# Shaping a minibinder against a lauroyl/myristoyl acyltransferase

The target was a lauroyl/myristoyl acyltransferase from Halobacteroidaceae.

Target sequence: MQKRLKYYIFRFGKWLAKVLPIQVSYYLASGLGNLLFYLVKDRRELGIKNIKLALDYSQEEAYKLTKDVFKELAFKFIEIFRLEKWNKEDFNHRITVEGLDNLEKAYEQGQGIVLFTGHLGNWELLGIYLSWLGYPVNAIAKEQRSDLITEELWQLREIHGAKIFNRKQVKSSFKALLKKELLVILGDQDAHQAGEFVQFFHRLASTPKGPAVLAQKAQSLILPIYMIREGIDNYSLVVEEPLQLTQDASRDERKKVLQKLTTSLEEKIREYPDQWLWLHRRWKTDPSKEDEQ

Starting binder: MKEELMEELGLSEEEFEEMYEDFREMMKELIEISPELAFKIIDIFKDFFSKYAGKYKKQFDLLFKFIYEEYEELKQ

Predicted complex (target, then binder):
């Protein structure tokens, strides 16, 4: 009963987001984001704390930015729901690419690419757009395809041919790189004790090793890339210069690459601070505790 | 009225027919499960939207008038 209720609330909300004019949908999404900001106390307090420590904001500044983060999250979901309405002209006019040469040249090398990004801007649209452009896109999702709602989200991600793997499908992810394809990795969430500690907003943060380890093993390039929201249904895809690790690169060399990637993300977050998912325990793992494991 | 709704929502004839069929299919499924569940879901969204309609009250009122009329028709 409750799972069916959640599913039909989701379907009805998605339908409303598509049928309403975009301006109306945005207005209502802003209201929903504001409402959730007040209702979800634990996430609100986490966001405020993270912002204060990372940006040296006052309590009032962090409170205001956290509210904007909730609104931006609601906007991303409305835009993703409406993506089914996008035709060829919409993709061509609503997304501007900065650094397209970096992507094209990296792909032409034929070594496969690790696309490094974070939960910044509209990260869901990033893989969808690249697959629409014709690139062989692969991505890893944390959630499982276990119910009707998650099934719809996976179908949306695959709408233009991207392949989505569960986190447990590490071999399939690596095989994509060996086939010289693109692998999207979101590298900005806590990786527990098994992660690599790098500086992120002046604090050590446990960071997924995958971008460096997989790229080294496959001899693929690593390309920092972000889908930034510029306005209503308007985006910039920002593609930075590629990084590479030699086959014999040490752990220290891999750590330096992870630091560069994390610094790249940090700089983008400073430009668009309301678009990063501050509502996650990014600094949860204590670097002062056991790091020999 | 269909024409008035299309104008206020900015939908072409093709877009409206597509959205209308999606709506009817979903609503028929909901009503087969429970007409009361279907009504509750509509009412939750109406209550939320009425609080936040603002300058878009006309679009909101027209859309939900249409939604309730279709619900009553399909419930029969």
């Amino acid at each position: 009963m409750q799972k069916r209720l959640k599913y039909y609330i989701f379907r009805f909300g998605k339908w409303l987001a598509k049928v309403l004019p975009i301006q109306v949908s945005y207005y209502l999404a802003s209201g929903l984001g504001n409402l959730l900001f007040y209702l979800v106390k634990d996430r609100r307090e986490l966001g405020i704390k993270n912002i204060k420590l990372a940006l040296d904001y006052s309590q009032e500044e962090a409170y205001k930015l956290t509210k904007d983060v909730f609104k931006e999250l609601a906007f991303k979901f409305i835009e993703i729901f409406r993506l089914e309405k996008w035709n060829k002209e919409d993709f061509n006019h609503r997304i501007t690419v900065e650094g397209l040469d970096n992507l094209e040249k990296a792909y032409e090398q034929g070594q496969g690419i690790v696309l490094f990004t974070g939960h910044l801007g509209n990260w869901e649209l990033l893989g969808i757009y690249l697959s629409w452009l014709g690139y062989p896109v692969n991505a890893i999702a944390k959630e499982q395809r276990s119910d009707l709602i998650t099934e719809e989200l996976w179908q949306l991600r695959e709408i233009h041919g991207a392949k989505i793997f569960n986190r447990k499908q590490v071999k399939s992810s690596f095989k994509a790189l060996l086939k010289k394809e693109l692998l999207v990795i979101l590298g900005d969430q806590d990786a527990h004790q098994a992660g690599e500690f790098v500086q992120f907003f002046h604090r050590l943060a446990s960071t997924p090793k995958g971008p460096a380890v997989l790229a080294q093993k496959a001899q693929s390039l690593i390309l920092p890339i972000y889908m930034i929201r510029e306005g209503i249904d308007n985006y910039s895809l920002v593609v930075e210069e590629p990084l590479q690790l030699t086959q014999d690169a040490s752990r220290d060399e891999r750590k330096k690459v992870l630091q560069k990637l994390t610094t790249s993300l940090e700089e983008k977050i400073r430009e668009y601070p309301d678009q990063w998912l501050w509502l996650h325990r990014r600094w949860k793992t204590d670097p002062s505790k056991e790091d020999e494991q | 009225m269909k024409e008035e709704l299309m104008e206020e929502l900015g939908l072409s004839e093709e877009e409206f027919e597509e959205m209308y069929e999606d709506f009817r299919e979903m609503m028929k499924e909901l009503i087969e499960i429970s007409p009361e569940l279907a009504f509750k879901i509509i009412d939750i969204f109406k209550d939320f939207f009425s609080k936040y309609a603002g300058k878009y009250k006309k679009q909101f009122d027209l859309l939900f008038k249409f939604i309730y009329e279709e619900y009553e028709e399909l419930k029969q």

All structures and binding effects here are model predictions, and experiments might show otherwise.

## Around target Y8, G31 and W15

The first variant, L30E, replaced a leucine in binder helix 2 that rested against target Y8. If this mutation was made alone, predicted binding was far poorer, and the binder could not be placed reliably. Trading a nonpolar contact for a charge may have been costly in this setting. The starting design remained the reference, the best design so far.

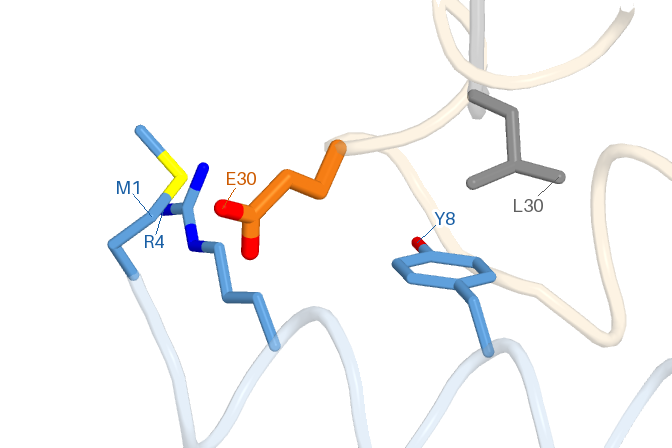
L30E laid onto the earlier design's pose near target M1, R4 and Y8, with the old side chain gray, the new one orange and target residues blue. Here and below, any dashes link polar atoms that lie close in one sampled model; the text counts only contacts that most of the models share.

Y52V shortened a helix 3 residue that lay against target G31. With it in place, modelled binding was stronger, and the variant became the reference. The valine packed against target L28, suggesting that a compact hydrophobic side chain suited this patch.

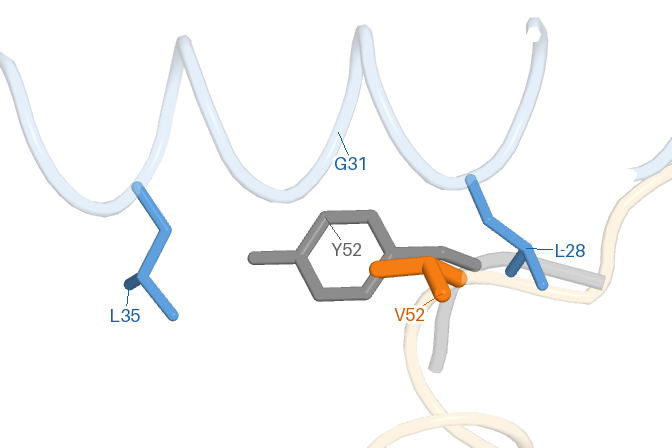
Y52V with target L28, G31 and L35.

M19A/F60M changed a helix 2 methionine that touched target V19 and a helix 4 phenylalanine with no consistent partner. Predicted affinity increased, and both mutations were kept. Binder A19 retained a backbone hydrogen bond to target W15, M60 reached target L20 and L28, and binder K55 gained target Y27. Flexible methionine may have fitted the leucines better, though neither mutation was tested alone.

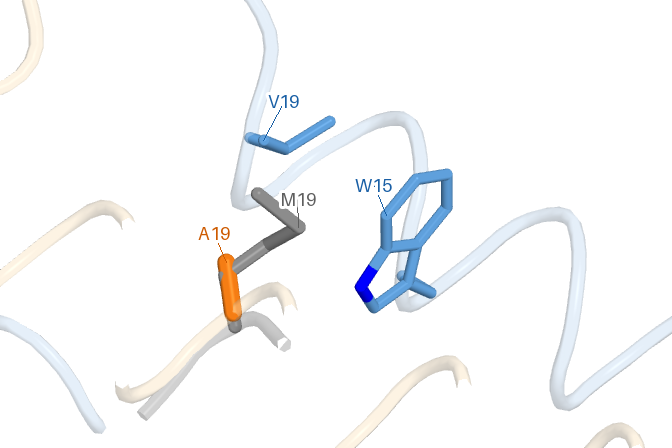
M19A with target W15 and V19.

## The edge at target V19, L20 and P21

L9F/A19M enlarged a helix 1 leucine that grazed target V19, L20 and P21, and restored the methionine beside target W15. The binder was expected to bind far less avidly, so the pair was dropped. No reliable pose emerged to show whether crowding at either site was responsible.

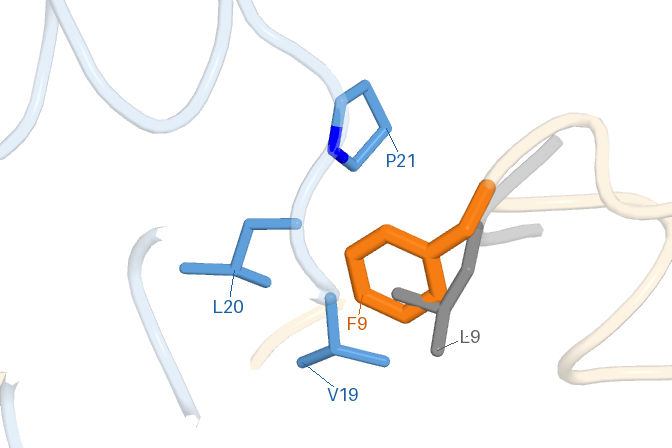
L9F laid onto the earlier design's pose near target V19, L20 and P21.

L9I swapped the same lightly touching leucine for its isomer. In the model it seemed unfavorable to binding and was not kept. The isoleucine did pack against target P21, so the contacts did not explain the decline.

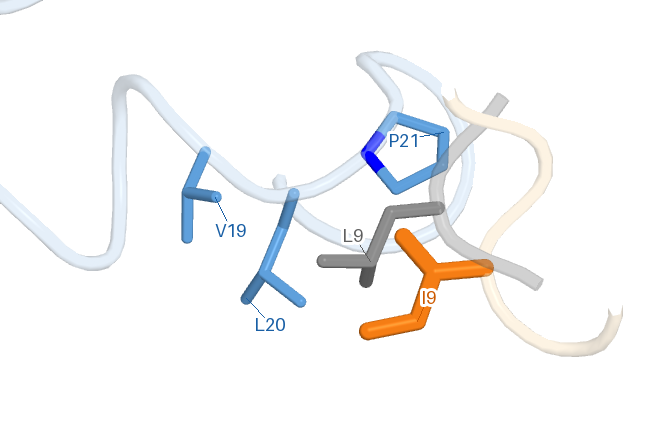
L9I with target V19, L20 and P21.

## The hydrophobic face around target F12 and L16

F49I/V52A trimmed two helix 3 residues, the first touching target L16 and L28, the second by then against target G31. This variant was predicted to bind worse and was set aside. Binder I49 kept only target L28, A52 merely brushed the surface, and binder F23, L37 and K55 each lost a contact. Thinner packing was a plausible cause, but could not be assigned to either mutation.

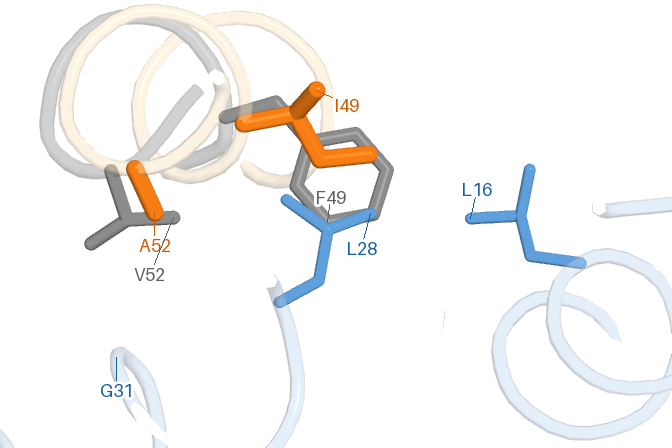
F49I/V52A with target L16, L28 and G31.

D22E/I41V lengthened a helix 2 aspartate salt-bridged to target K18 and shortened a helix 3 isoleucine touching target L5, Y8, I9 and F12. When both were made, computed binding was better, giving a new reference. Binder E22 kept the bridge and added packing against target W15, despite approaching the like-charged target E84. Binder V41 retained target Y8 and F12. Glutamate's extra reach may have helped, although its effect was not isolated.

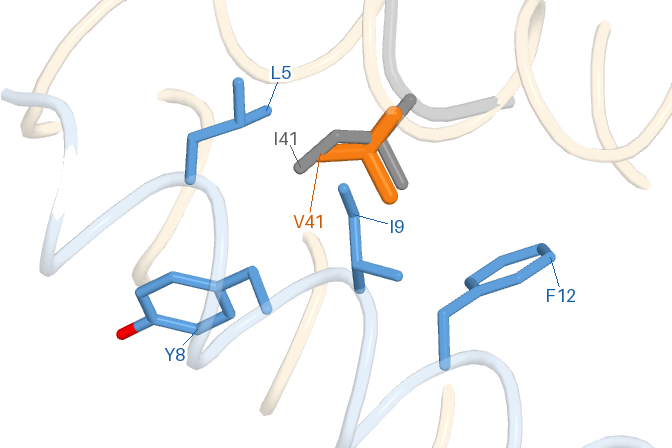
I41V with target L5, Y8, I9 and F12.

F64G/I67Y altered two helix 4 residues that covered target F12, with I67 also touching target W15. With these in place, predicted binding was far weaker than for the reference, which stood. Binder G64 made no lasting contact, and Y67 kept only target F12. Glycine probably left a cavity and loosened the helix, though the tyrosine could also have contributed.

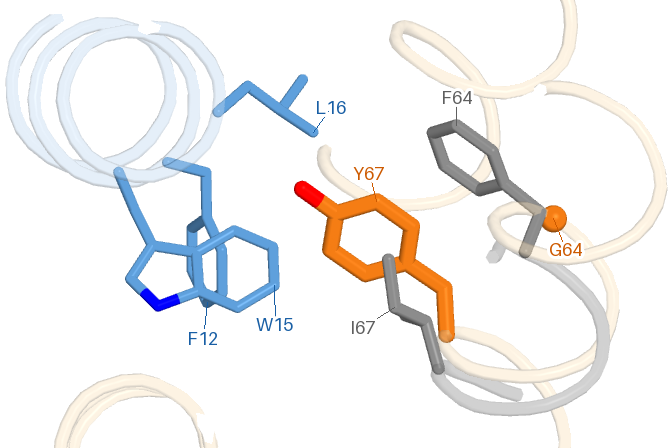
F64G/I67Y with target F12, W15 and L16.

## The rim near target V19 and P21

E8R reversed the charge of a helix 1 residue that skimmed target P21. Predicted affinity stayed about level, and the reference was retained. Arginine made the same glancing contact, suggesting that charge mattered little here.

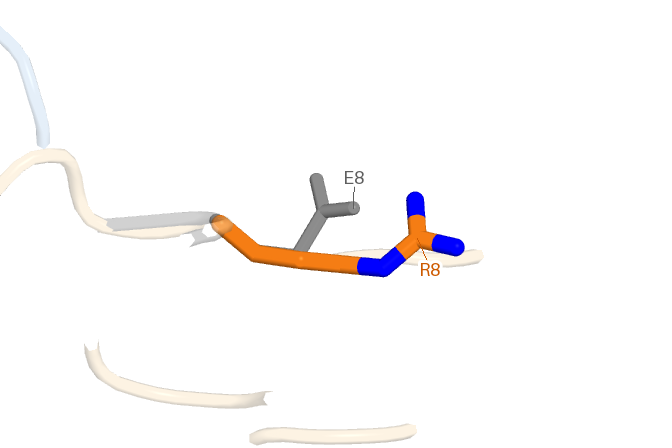
E8R, with no target residue close enough to be drawn.

L11M changed a binder loop residue just within reach of target V19. The binder was expected to bind much as before, and leucine stayed. Methionine packed more fully against that valine, but this peripheral contact apparently added little.

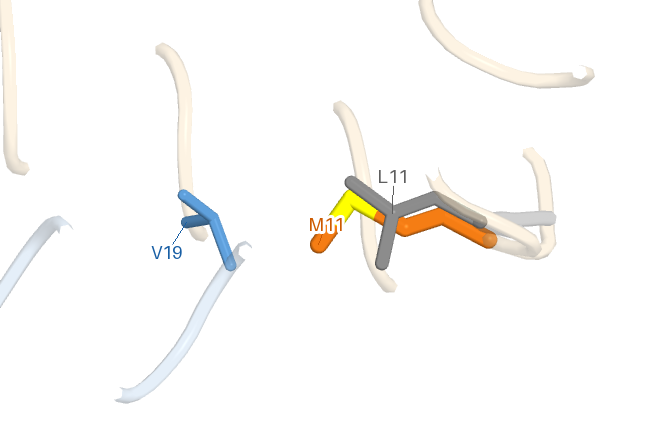
L11M with target V19.

A19F/I33D/L63W replaced the alanine hydrogen-bonded to target W15, a helix 2 isoleucine against target R4 and Y8, and a helix 4 leucine grazing target W15, L16 and L20. The combination seemed strongly unfavorable to modelled binding and was discarded. Binder D33 formed a salt bridge to target R4 and a hydrogen bond to target Y8, and both new aromatics met target V19. However, position 19 lost its backbone hydrogen bond, and binder L9, F23 and M26 lost contacts. The two large rings may have displaced their neighbors.

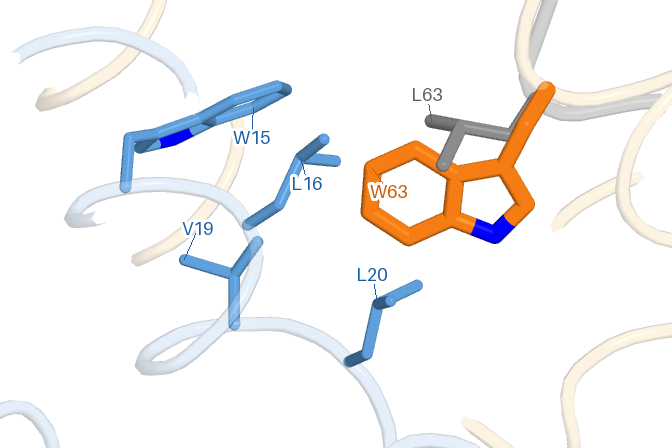
L63W with target W15, L16, V19 and L20.

## Along binder helix 3

F49A removed the ring that lay against target L16 and L28. The variant was predicted to bind better and became the reference. Alanine had no steady partner, but binder F48 and V52 both gained target L28, while binder M60 lost it. Removing bulk perhaps let the helix settle differently. The earlier F49I/V52A result was therefore unlikely to reflect a simple need for phenylalanine.

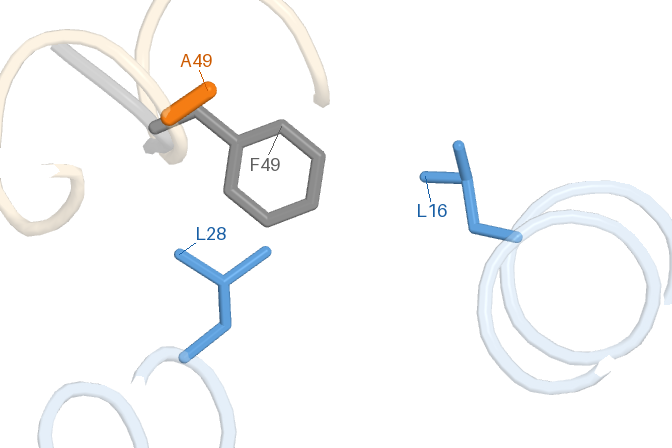
F49A with target L16 and L28.

I44Y/F45W/A53D changed an isoleucine touching target I9, a phenylalanine seated among target I9, F12, G13 and L16, and an alanine brushing target Y27 and L28. If all three were made, computed binding was far poorer, so none was kept. Binder Y44 and W45 preserved their partners, and W45 and D53 added hydrogen bonds, but binder F64 lost target F12 and binder V52 lost target G31. Extra bulk, or a charge beside a nonpolar patch, may have outweighed the new bonds.

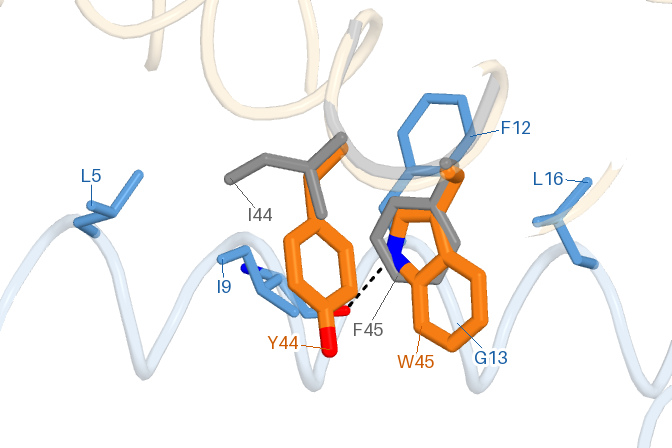
I44Y/F45W with target L5, I9, F12, G13 and L16.

## The flanks at target R11 and L32

E29M/K40Y replaced a helix 2 glutamate that hydrogen-bonded to target Y8 and salt-bridged target R11, along with a helix 3 lysine against target L5. With both in place, predicted binding was much weaker, and the reference stood. Binder M29 kept only packing against target Y8, while Y40 found no regular partner. Losing the polar links was a likely, though unisolated, cause.

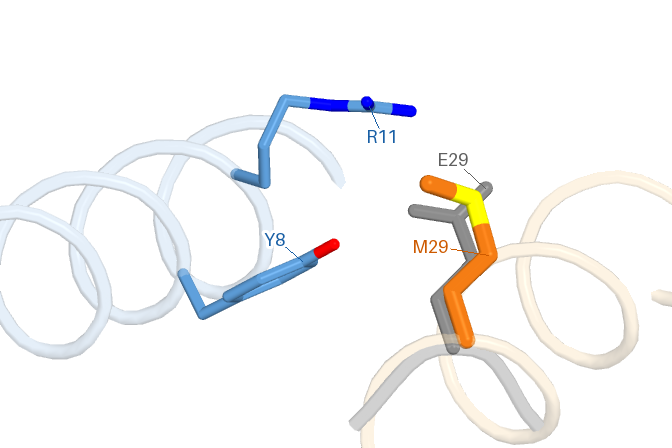
E29M with target Y8 and R11.

F48V/G54I shrank a helix 3 residue covering target L28 and L32 and enlarged a loop glycine grazing target Y27. Predicted affinity decreased, and neither mutation was carried forward. Binder V48 lost both leucines and I54 gained nothing, suggesting that valine was too short, although replacing glycine could also have strained the loop.

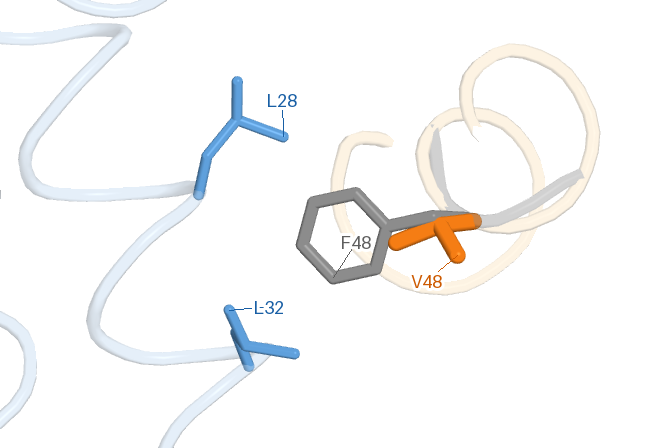
F48V with target L28 and L32.

L30E/I33E/F66W changed two helix 2 residues against target Y8, with I33 also touching target R4, and a helix 4 phenylalanine lacking a stable contact. The binder was expected to bind more avidly, and all three were kept. Binder E30 packed against target Y8 and salt-bridged R11. Binder E33 paired with target R4 and hydrogen-bonded to Y8, which binder E29 no longer touched, and W66 reached target W15. Charge pairing and aromatic packing plausibly helped. L30E alone had been predicted to be very harmful in the starting design, so its effect either depended on its surroundings or was outweighed here.

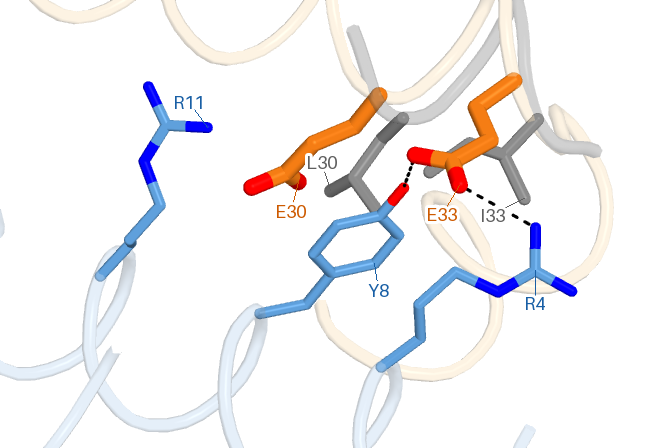
L30E/I33E with target R4, Y8 and R11.

## The interface as a whole

That last variant was the best overall, with a confidently modelled interface and far better predicted binding than the start. It carried M19A/D22E/L30E/I33E/I41V/F49A/Y52V/F60M/F66W.

Final binder: MKEELMEELGLSEEEFEEAYEEFREMMKEEIEESPELAFKVIDIFKDFASKVAGKYKKQMDLLFKWIYEEYEELKQ

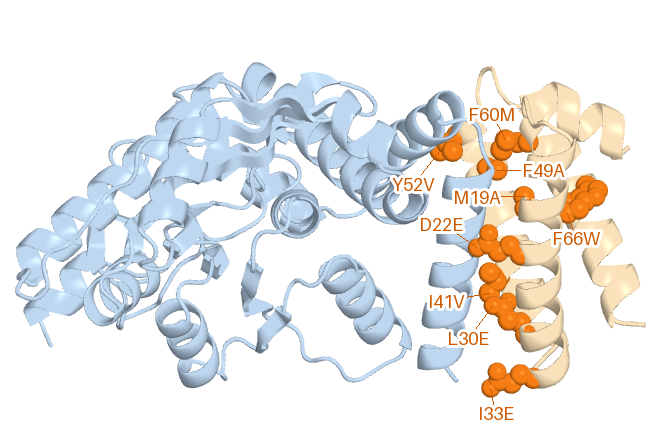
The final complex, with the target pale blue, the binder pale orange and side chains that differ from the start as orange spheres.

The predictions favored a hydrophobic center, with binder F23, M26, V41, F45, F64, W66 and I67 gathered around target F12 and W15. Beside it, they favored an aromatic at binder position 48 and compact residues at 49 and 52 near target L28, with alanine at 19 and methionine at 60. Acidic side chains at binder positions 22, 29, 30 and 33 complemented target K18, R11 and R4.

The predictions disfavored L30E alone and isoleucine at binder position 9. They also disfavored combinations that stripped the rings from binder positions 48 or 64, removed the charge at 29, or added bulk at 9, 19, 45 or 63, although those variants left individual contributions uncertain.